# Designing a nanobody against an HTH arsR-type domain-containing protein

The target is an HTH arsR-type domain-containing protein.

Target sequence: MEETDAIRSLAALAHGIRLQVFRMLVVAGPTGLTPGAIAEQLEVPGATLSFHLKELTAARLVTQERDGRNLIYRAAYDHMNALLGFLTDNCCQGNACLSARTDCQC

Starting nanobody, numbered sequentially along the chain: EVQLVESGGGVVQPGGSLRLSCAASGFIFIISDMAWYRQAAGIERELIASIGFGGDIKYVDSVKGRFTISRDNSENTMYLQMNSLRAEDTGLYYCAREGILDPDKAYWGQGTLVTVSS

Predicted starting complex, target first:
Amino acid sequence: MEETDAIRSLAALAHGIRLQVFRMLVVAGPTGLTPGAIAEQLEVPGATLSFHLKELTAARLVTQERDGRNLIYRAAYDHMNALLGFLTDNCCQGNACLSARTDCQC
Amino acid sequence: EVQLVESGGGVVQPGGSLRLSCAASGFIFIISDMAWYRQAAGIERELIASIGFGGDIKYVDSVKGRFTISRDNSENTMYLQMNSLRAEDTGLYYCAREGILDPDKAYWGQGTLVTVSS
Repeated sequence: MEETDAIRSLAALAHGIRLQVFRMLVVAGPTGLTPGAIAEQLEVPGATLSFHLKELTAARLVTQERDGRNLIYRAAYDHMNALLGFLTDNCCQGNACLSARTDCQC
Repeated sequence: EVQLVESGGGVVQPGGSLRLSCAASGFIFIISDMAWYRQAAGIERELIASIGFGGDIKYVDSVKGRFTISRDNSENTMYLQMNSLRAEDTGLYYCAREGILDPDKAYWGQGTLVTVSS
């Protein structure tokens, strides 16, 4: 992962709503969530959520897939793991700082 | 509609144990922040333990080390294991689904009564 990709991803996550949306999608796993389910759970207007979903998509933190008339959003786990790898590279004098329990295996 | 149904309350002697359950329906449980509150006579309802959708757990000091909150996302159920019960633990125990952005926005169950007496 390039430094500019990492900066864009971190900037997109530096917002209370976007951080919670991303964490919800990580927890939801490969099933994903519709914008309606996310908006209901966060109790935010749909237009507000739509803006934040666009920001997360542009940062490649989430993906969208059309399933009939519904959009399904999912966390981009490979991109997330690449970001975590970028942040922790060469930590502890070249030792791995992240335990195996912090791996997201979705 | 959001429904929260508590069970497992009862009468127990000091030092005893109880396990409370909260069956949840009408919302997506796995992305919900859940909590247990209790209300003793003459006192306002107080938070005692919470478990976020990300798995983060918090306890108030008075129950820390004695109570264990957990959730089973496959069964849409939250639990409270209560050990080493004391008379001051007597009260009505409520399951709550808290607002993620505003914890003051919560949905409540009807409560289950826990009585600790000799």

All structures and rankings here come from prediction, and none reflects a measured affinity.

## CDR3 position 97 and the neighboring loops

The first variant, R97L in CDR3, ranks lower than the starting design. The arginine only grazes target E40 and Q41, yet with leucine the nanobody cannot be placed confidently. An aliphatic side chain is probably a poor partner for this acidic, polar stretch of helix.

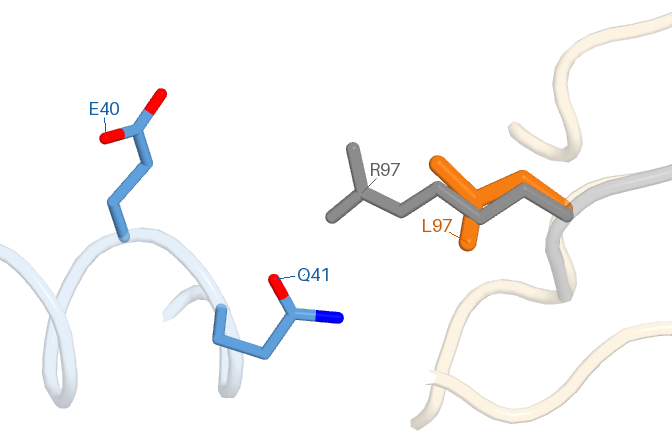
R97L laid onto the parent's pose beside target E40 and Q41, with the old side chain gray, the new one orange and target residues blue. In every panel, a dashed line is a polar contact in that particular model; the text counts only contacts that most of the models share.

I28M/G54Y/R97Y, with one substitution in each CDR, is also predicted to be damaging. In the parent, I28 brushes target L33, A37 and Q41, and G54 lies just within reach of target R23 and V27. The variant has no reliable pose. Tyrosine may crowd the space at 54, but losing R97 could be explanation enough.

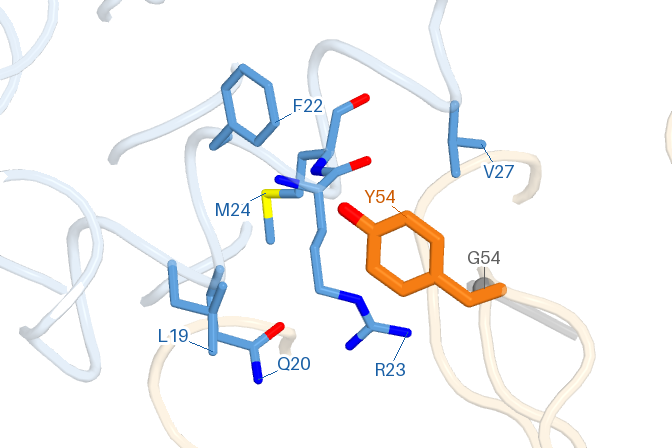
G54Y laid onto the parent's pose, with target L19, Q20, F22, R23, M24 and V27.

I28H/I31V/R97I ranks lower too, so the starting design remains the parent. In CDR1, I31 nestles against target M24, L33 and Q41, and a backbone hydrogen bond links it to that glutamine. The variant's placement is uncertain, and the CDR1 substitutions cannot be judged apart from the loss of R97.

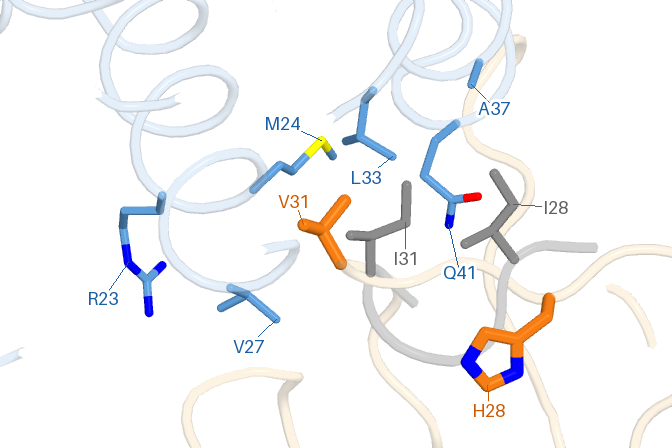
I31V and I28H laid onto the parent's pose, with target R23, M24, V27, L33, A37 and Q41.

## CDR3 position 102

D102R ranks higher and becomes the parent. Neither side chain makes a lasting contact with the target, so contacts do not explain the gain. One possibility is longer-range electrostatics, since the loop trades a negative charge for a positive one and the site includes target E40 and E43.

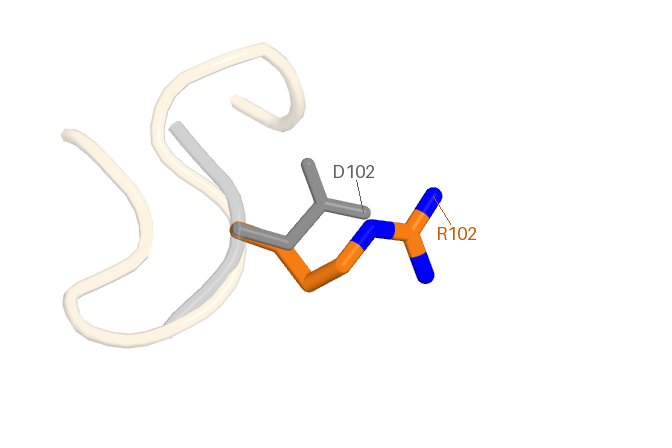
D102R, with no target residue near enough to draw.

## CDR1 and CDR3 around target M24, Q41 and L42

I30M/I31F/L101I ranks far below the new parent. Before the change, I30 skims target V27 and A28, I31 sits against target M24, L33 and Q41, and L101 in CDR3 leans on target L42. All three stay hydrophobic, yet no dependable pose emerges, which suggests that shape matters. Phenylalanine may be too large at 31, though it is not tested alone.

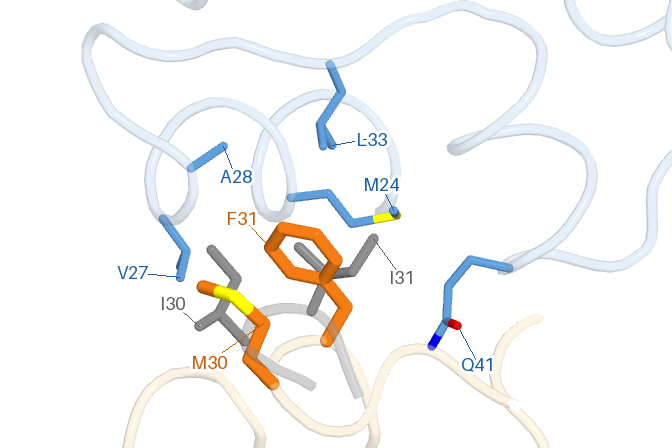
I31F and I30M with target M24, V27, A28, L33 and Q41.

R97S is predicted to be severely damaging. In this parent R97 hydrogen-bonds to target Q41, and with serine the complex is no longer modelled with confidence. As both leucine and serine fall short, the position seems to need arginine's reach, its charged, hydrogen-donating tip, or both.

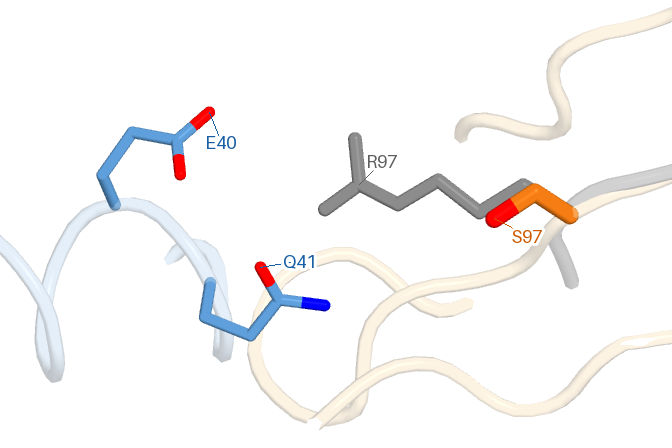
R97S laid onto the parent's pose, with target E40 and Q41.

I28T/I31V is predicted to be advantageous, and both substitutions are carried forward. T28 keeps the light touch on target L33, A37 and Q41. V31 retains isoleucine's partners and the backbone hydrogen bond, while binder I100 loses its contact with target M24. Smaller β-branched side chains may settle more easily here, but the contacts show no clear cause and neither substitution can take sole credit. In hindsight, valine was probably not the trouble in I28H/I31V/R97I.

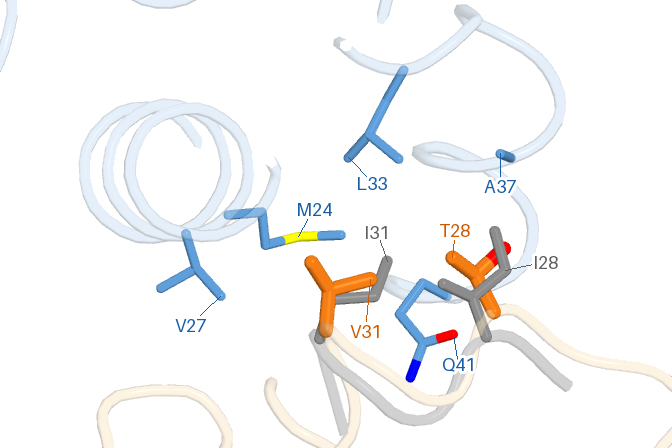
I31V and I28T with target M24, V27, L33, A37 and Q41.

With S32Y, in CDR1, the design ranks far lower. Serine hydrogen-bonds to target Q41, whereas the tyrosine variant finds no convincing pose. Several binder residues converge on that glutamine, so there may be little room for a ring.

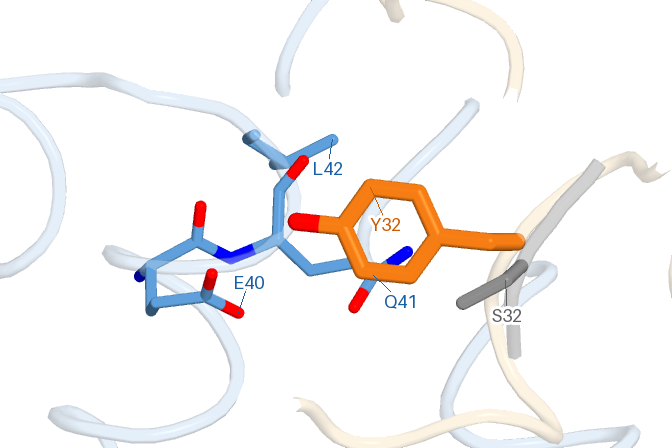
S32Y laid onto the parent's pose, with target E40, Q41 and L42.

## The flanks of CDR3 and target E43

D33N/K105N/A106V ranks higher and takes over as parent. K105 only brushed target E43, a loop residue, but N105 hydrogen-bonds to it, and binder R102 gains a hydrogen bond to the same glutamate's backbone. Positions 33 in CDR1 and 106 in CDR3 make no persistent contact before or after. Better anchoring of the target loop is a plausible reason, though the gain belongs to the trio.

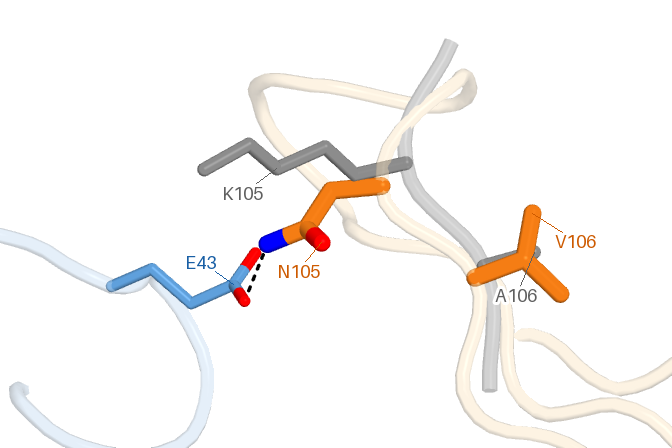
K105N and A106V with target E43.

The CDR3 substitution E98R is predicted to be advantageous and is kept. As at 102, neither residue steadily touches the target, leaving the result without a direct structural explanation. A second favorable acid-to-arginine swap fits the electrostatic idea, although an effect on loop conformation is also possible.

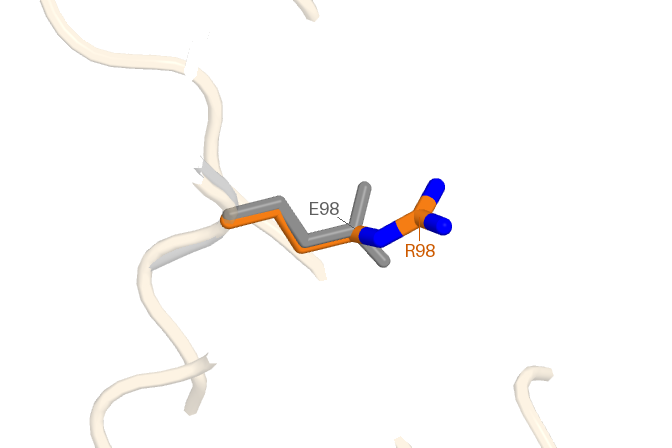
E98R, with no target residue within drawing distance.

G52S/N105R ranks about level with the parent, which stays. R105 replaces asparagine's hydrogen bond by lying against target E43 and forming a salt bridge, and binder R97 gains a hydrogen bond to the backbone of target E40. Position 52 in CDR2 has no steady contact either way. The salt bridge may only just repay the cost of desolvating and ordering a long side chain.

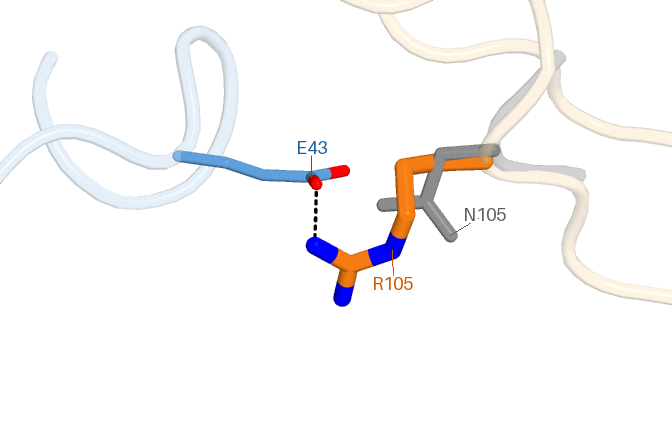
N105R with target E43.

## CDR1 and CDR2 along the target helices

S32R/F53Y ranks far lower. S32, which only grazes target Q41 in this parent, becomes an arginine that presses against it and hydrogen-bonds to its side chain and backbone. In CDR2, Y53 keeps phenylalanine's seat on target R23, M24 and V27 and adds hydrogen bonds to target Q20.

Elsewhere, however, T28 loses its backbone hydrogen bond to target Q41, V31 its contact with target L33, and R97 its salt bridge with target E40. The new bonds appear to come at the expense of the existing fit.

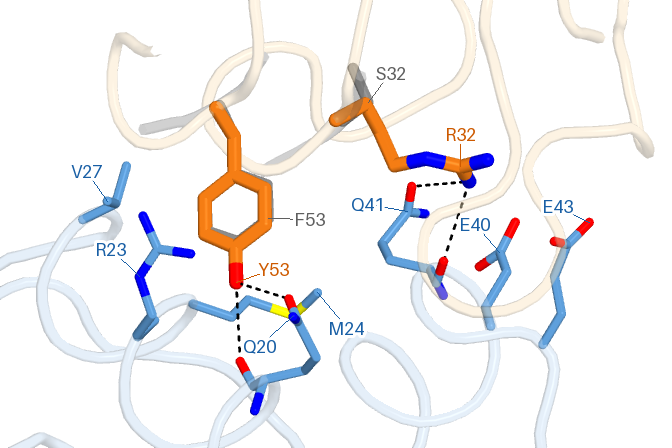
F53Y and S32R with target Q20, R23, M24, V27, E40, Q41 and E43.

I30V is predicted to be tolerated, with essentially no change in rank, and the parent keeps isoleucine. I30 rests against target V27, which the shorter valine scarcely reaches. Close packing at this spot seems to contribute little.

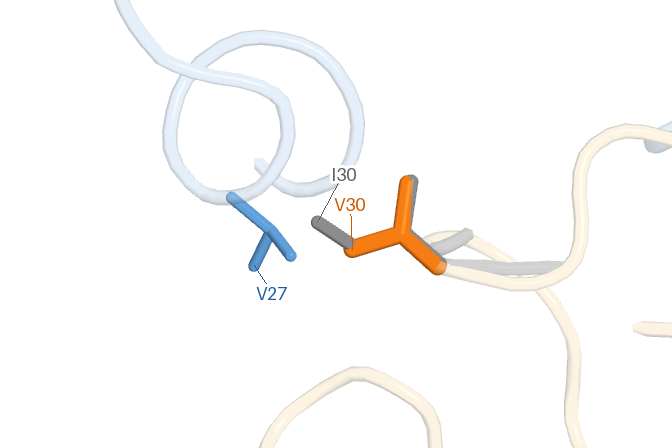
I30V with target V27.

The pair S32Y/F53M is predicted to be strongly damaging. The parent's light contact with target Q41 and its ring on target R23, M24 and V27 give way to an uncertain pose. S32Y was already very costly alone, so this says little about methionine.

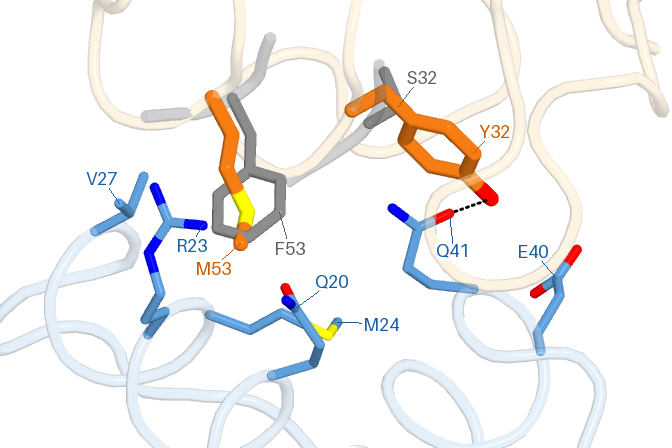
F53M and S32Y with target Q20, R23, M24, V27, E40 and Q41.

## Polar positions in CDR1 and CDR3

N33D/R98E/N105K restores three starting residues and ranks far below the parent. Positions 33 and 98 still have no steady partner. K105 now lies against target E43 with a salt bridge in place of asparagine's hydrogen bond, while binder I100 loses contact with target Q41. Returning two acids may disfavor this site, in keeping with the E98R result, and the salt bridge does not rescue the variant.

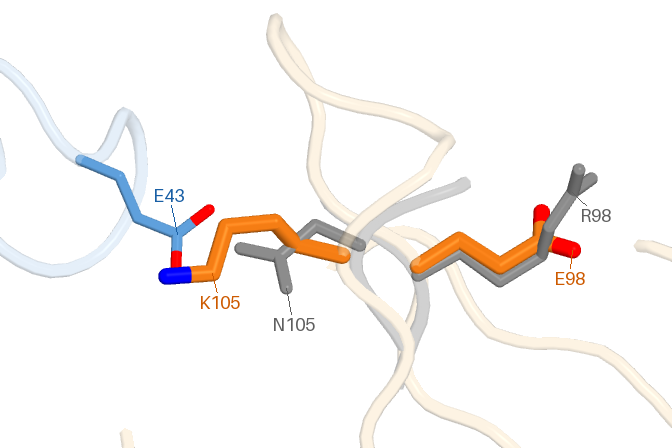
N105K and R98E with target E43.

## CDR2 position 53

F53H ranks far lower and is not kept. Phenylalanine lies snugly on target R23, M24 and V27, whereas histidine only brushes these and target Q20. Binder I100 again loses contact with target Q41. The smaller, more polar ring probably covers this largely nonpolar patch poorly.

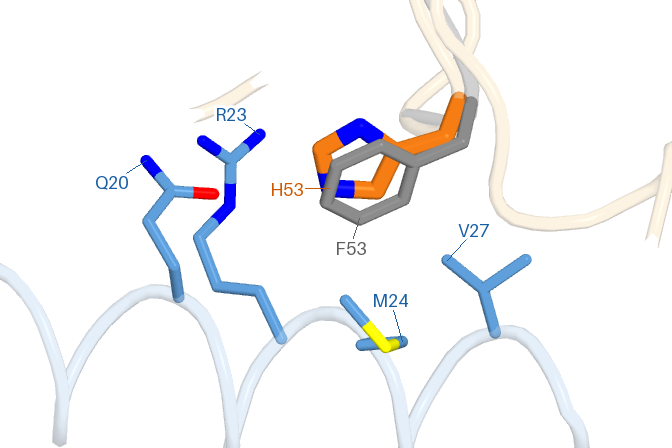
F53H with target Q20, R23, M24 and V27.

## The whole interface

The best design carries I28T/I31V/D33N/E98R/D102R/K105N/A106V. It ranks far higher than the start, and its interface is predicted with confidence.

Final sequence: EVQLVESGGGVVQPGGSLRLSCAASGFTFIVSNMAWYRQAAGIERELIASIGFGGDIKYVDSVKGRFTISRDNSENTMYLQMNSLRAEDTGLYYCARRGILRPDNVYWGQGTLVTVSS

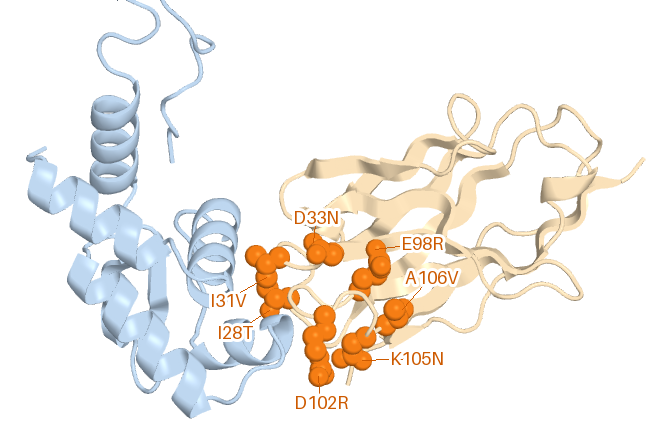
The final complex, with the target pale blue, the binder pale orange and side chains that differ from the start as orange spheres.

The predictions favor a hydrophobic center of closely matched shapes. That means phenylalanine at 53 on target R23, M24 and V27, and a compact β-branched residue at 31 on target M24, L33 and Q41. I100 covers target Q20, M24, Q41 and L42, and L101 meets target Q20 and L42, though neither position is tested alone. Position 30 accepts isoleucine or valine.

Around that center, they favor arginine at 97 for target E40, a small serine at 32, and T28 with its backbone hydrogen bond to target Q41. N105 and Y107 hydrogen-bond to target E43, and arginine also appears acceptable at 105. At 98 and 102, arginine ranks above the original acids.

The changes to avoid, by these predictions, are replacing R97, putting bulk at 32 and probably 31, and making the ring at 53 more polar. An added hydrogen bond or salt bridge is no assurance of a higher rank, especially when existing contacts are lost along the way.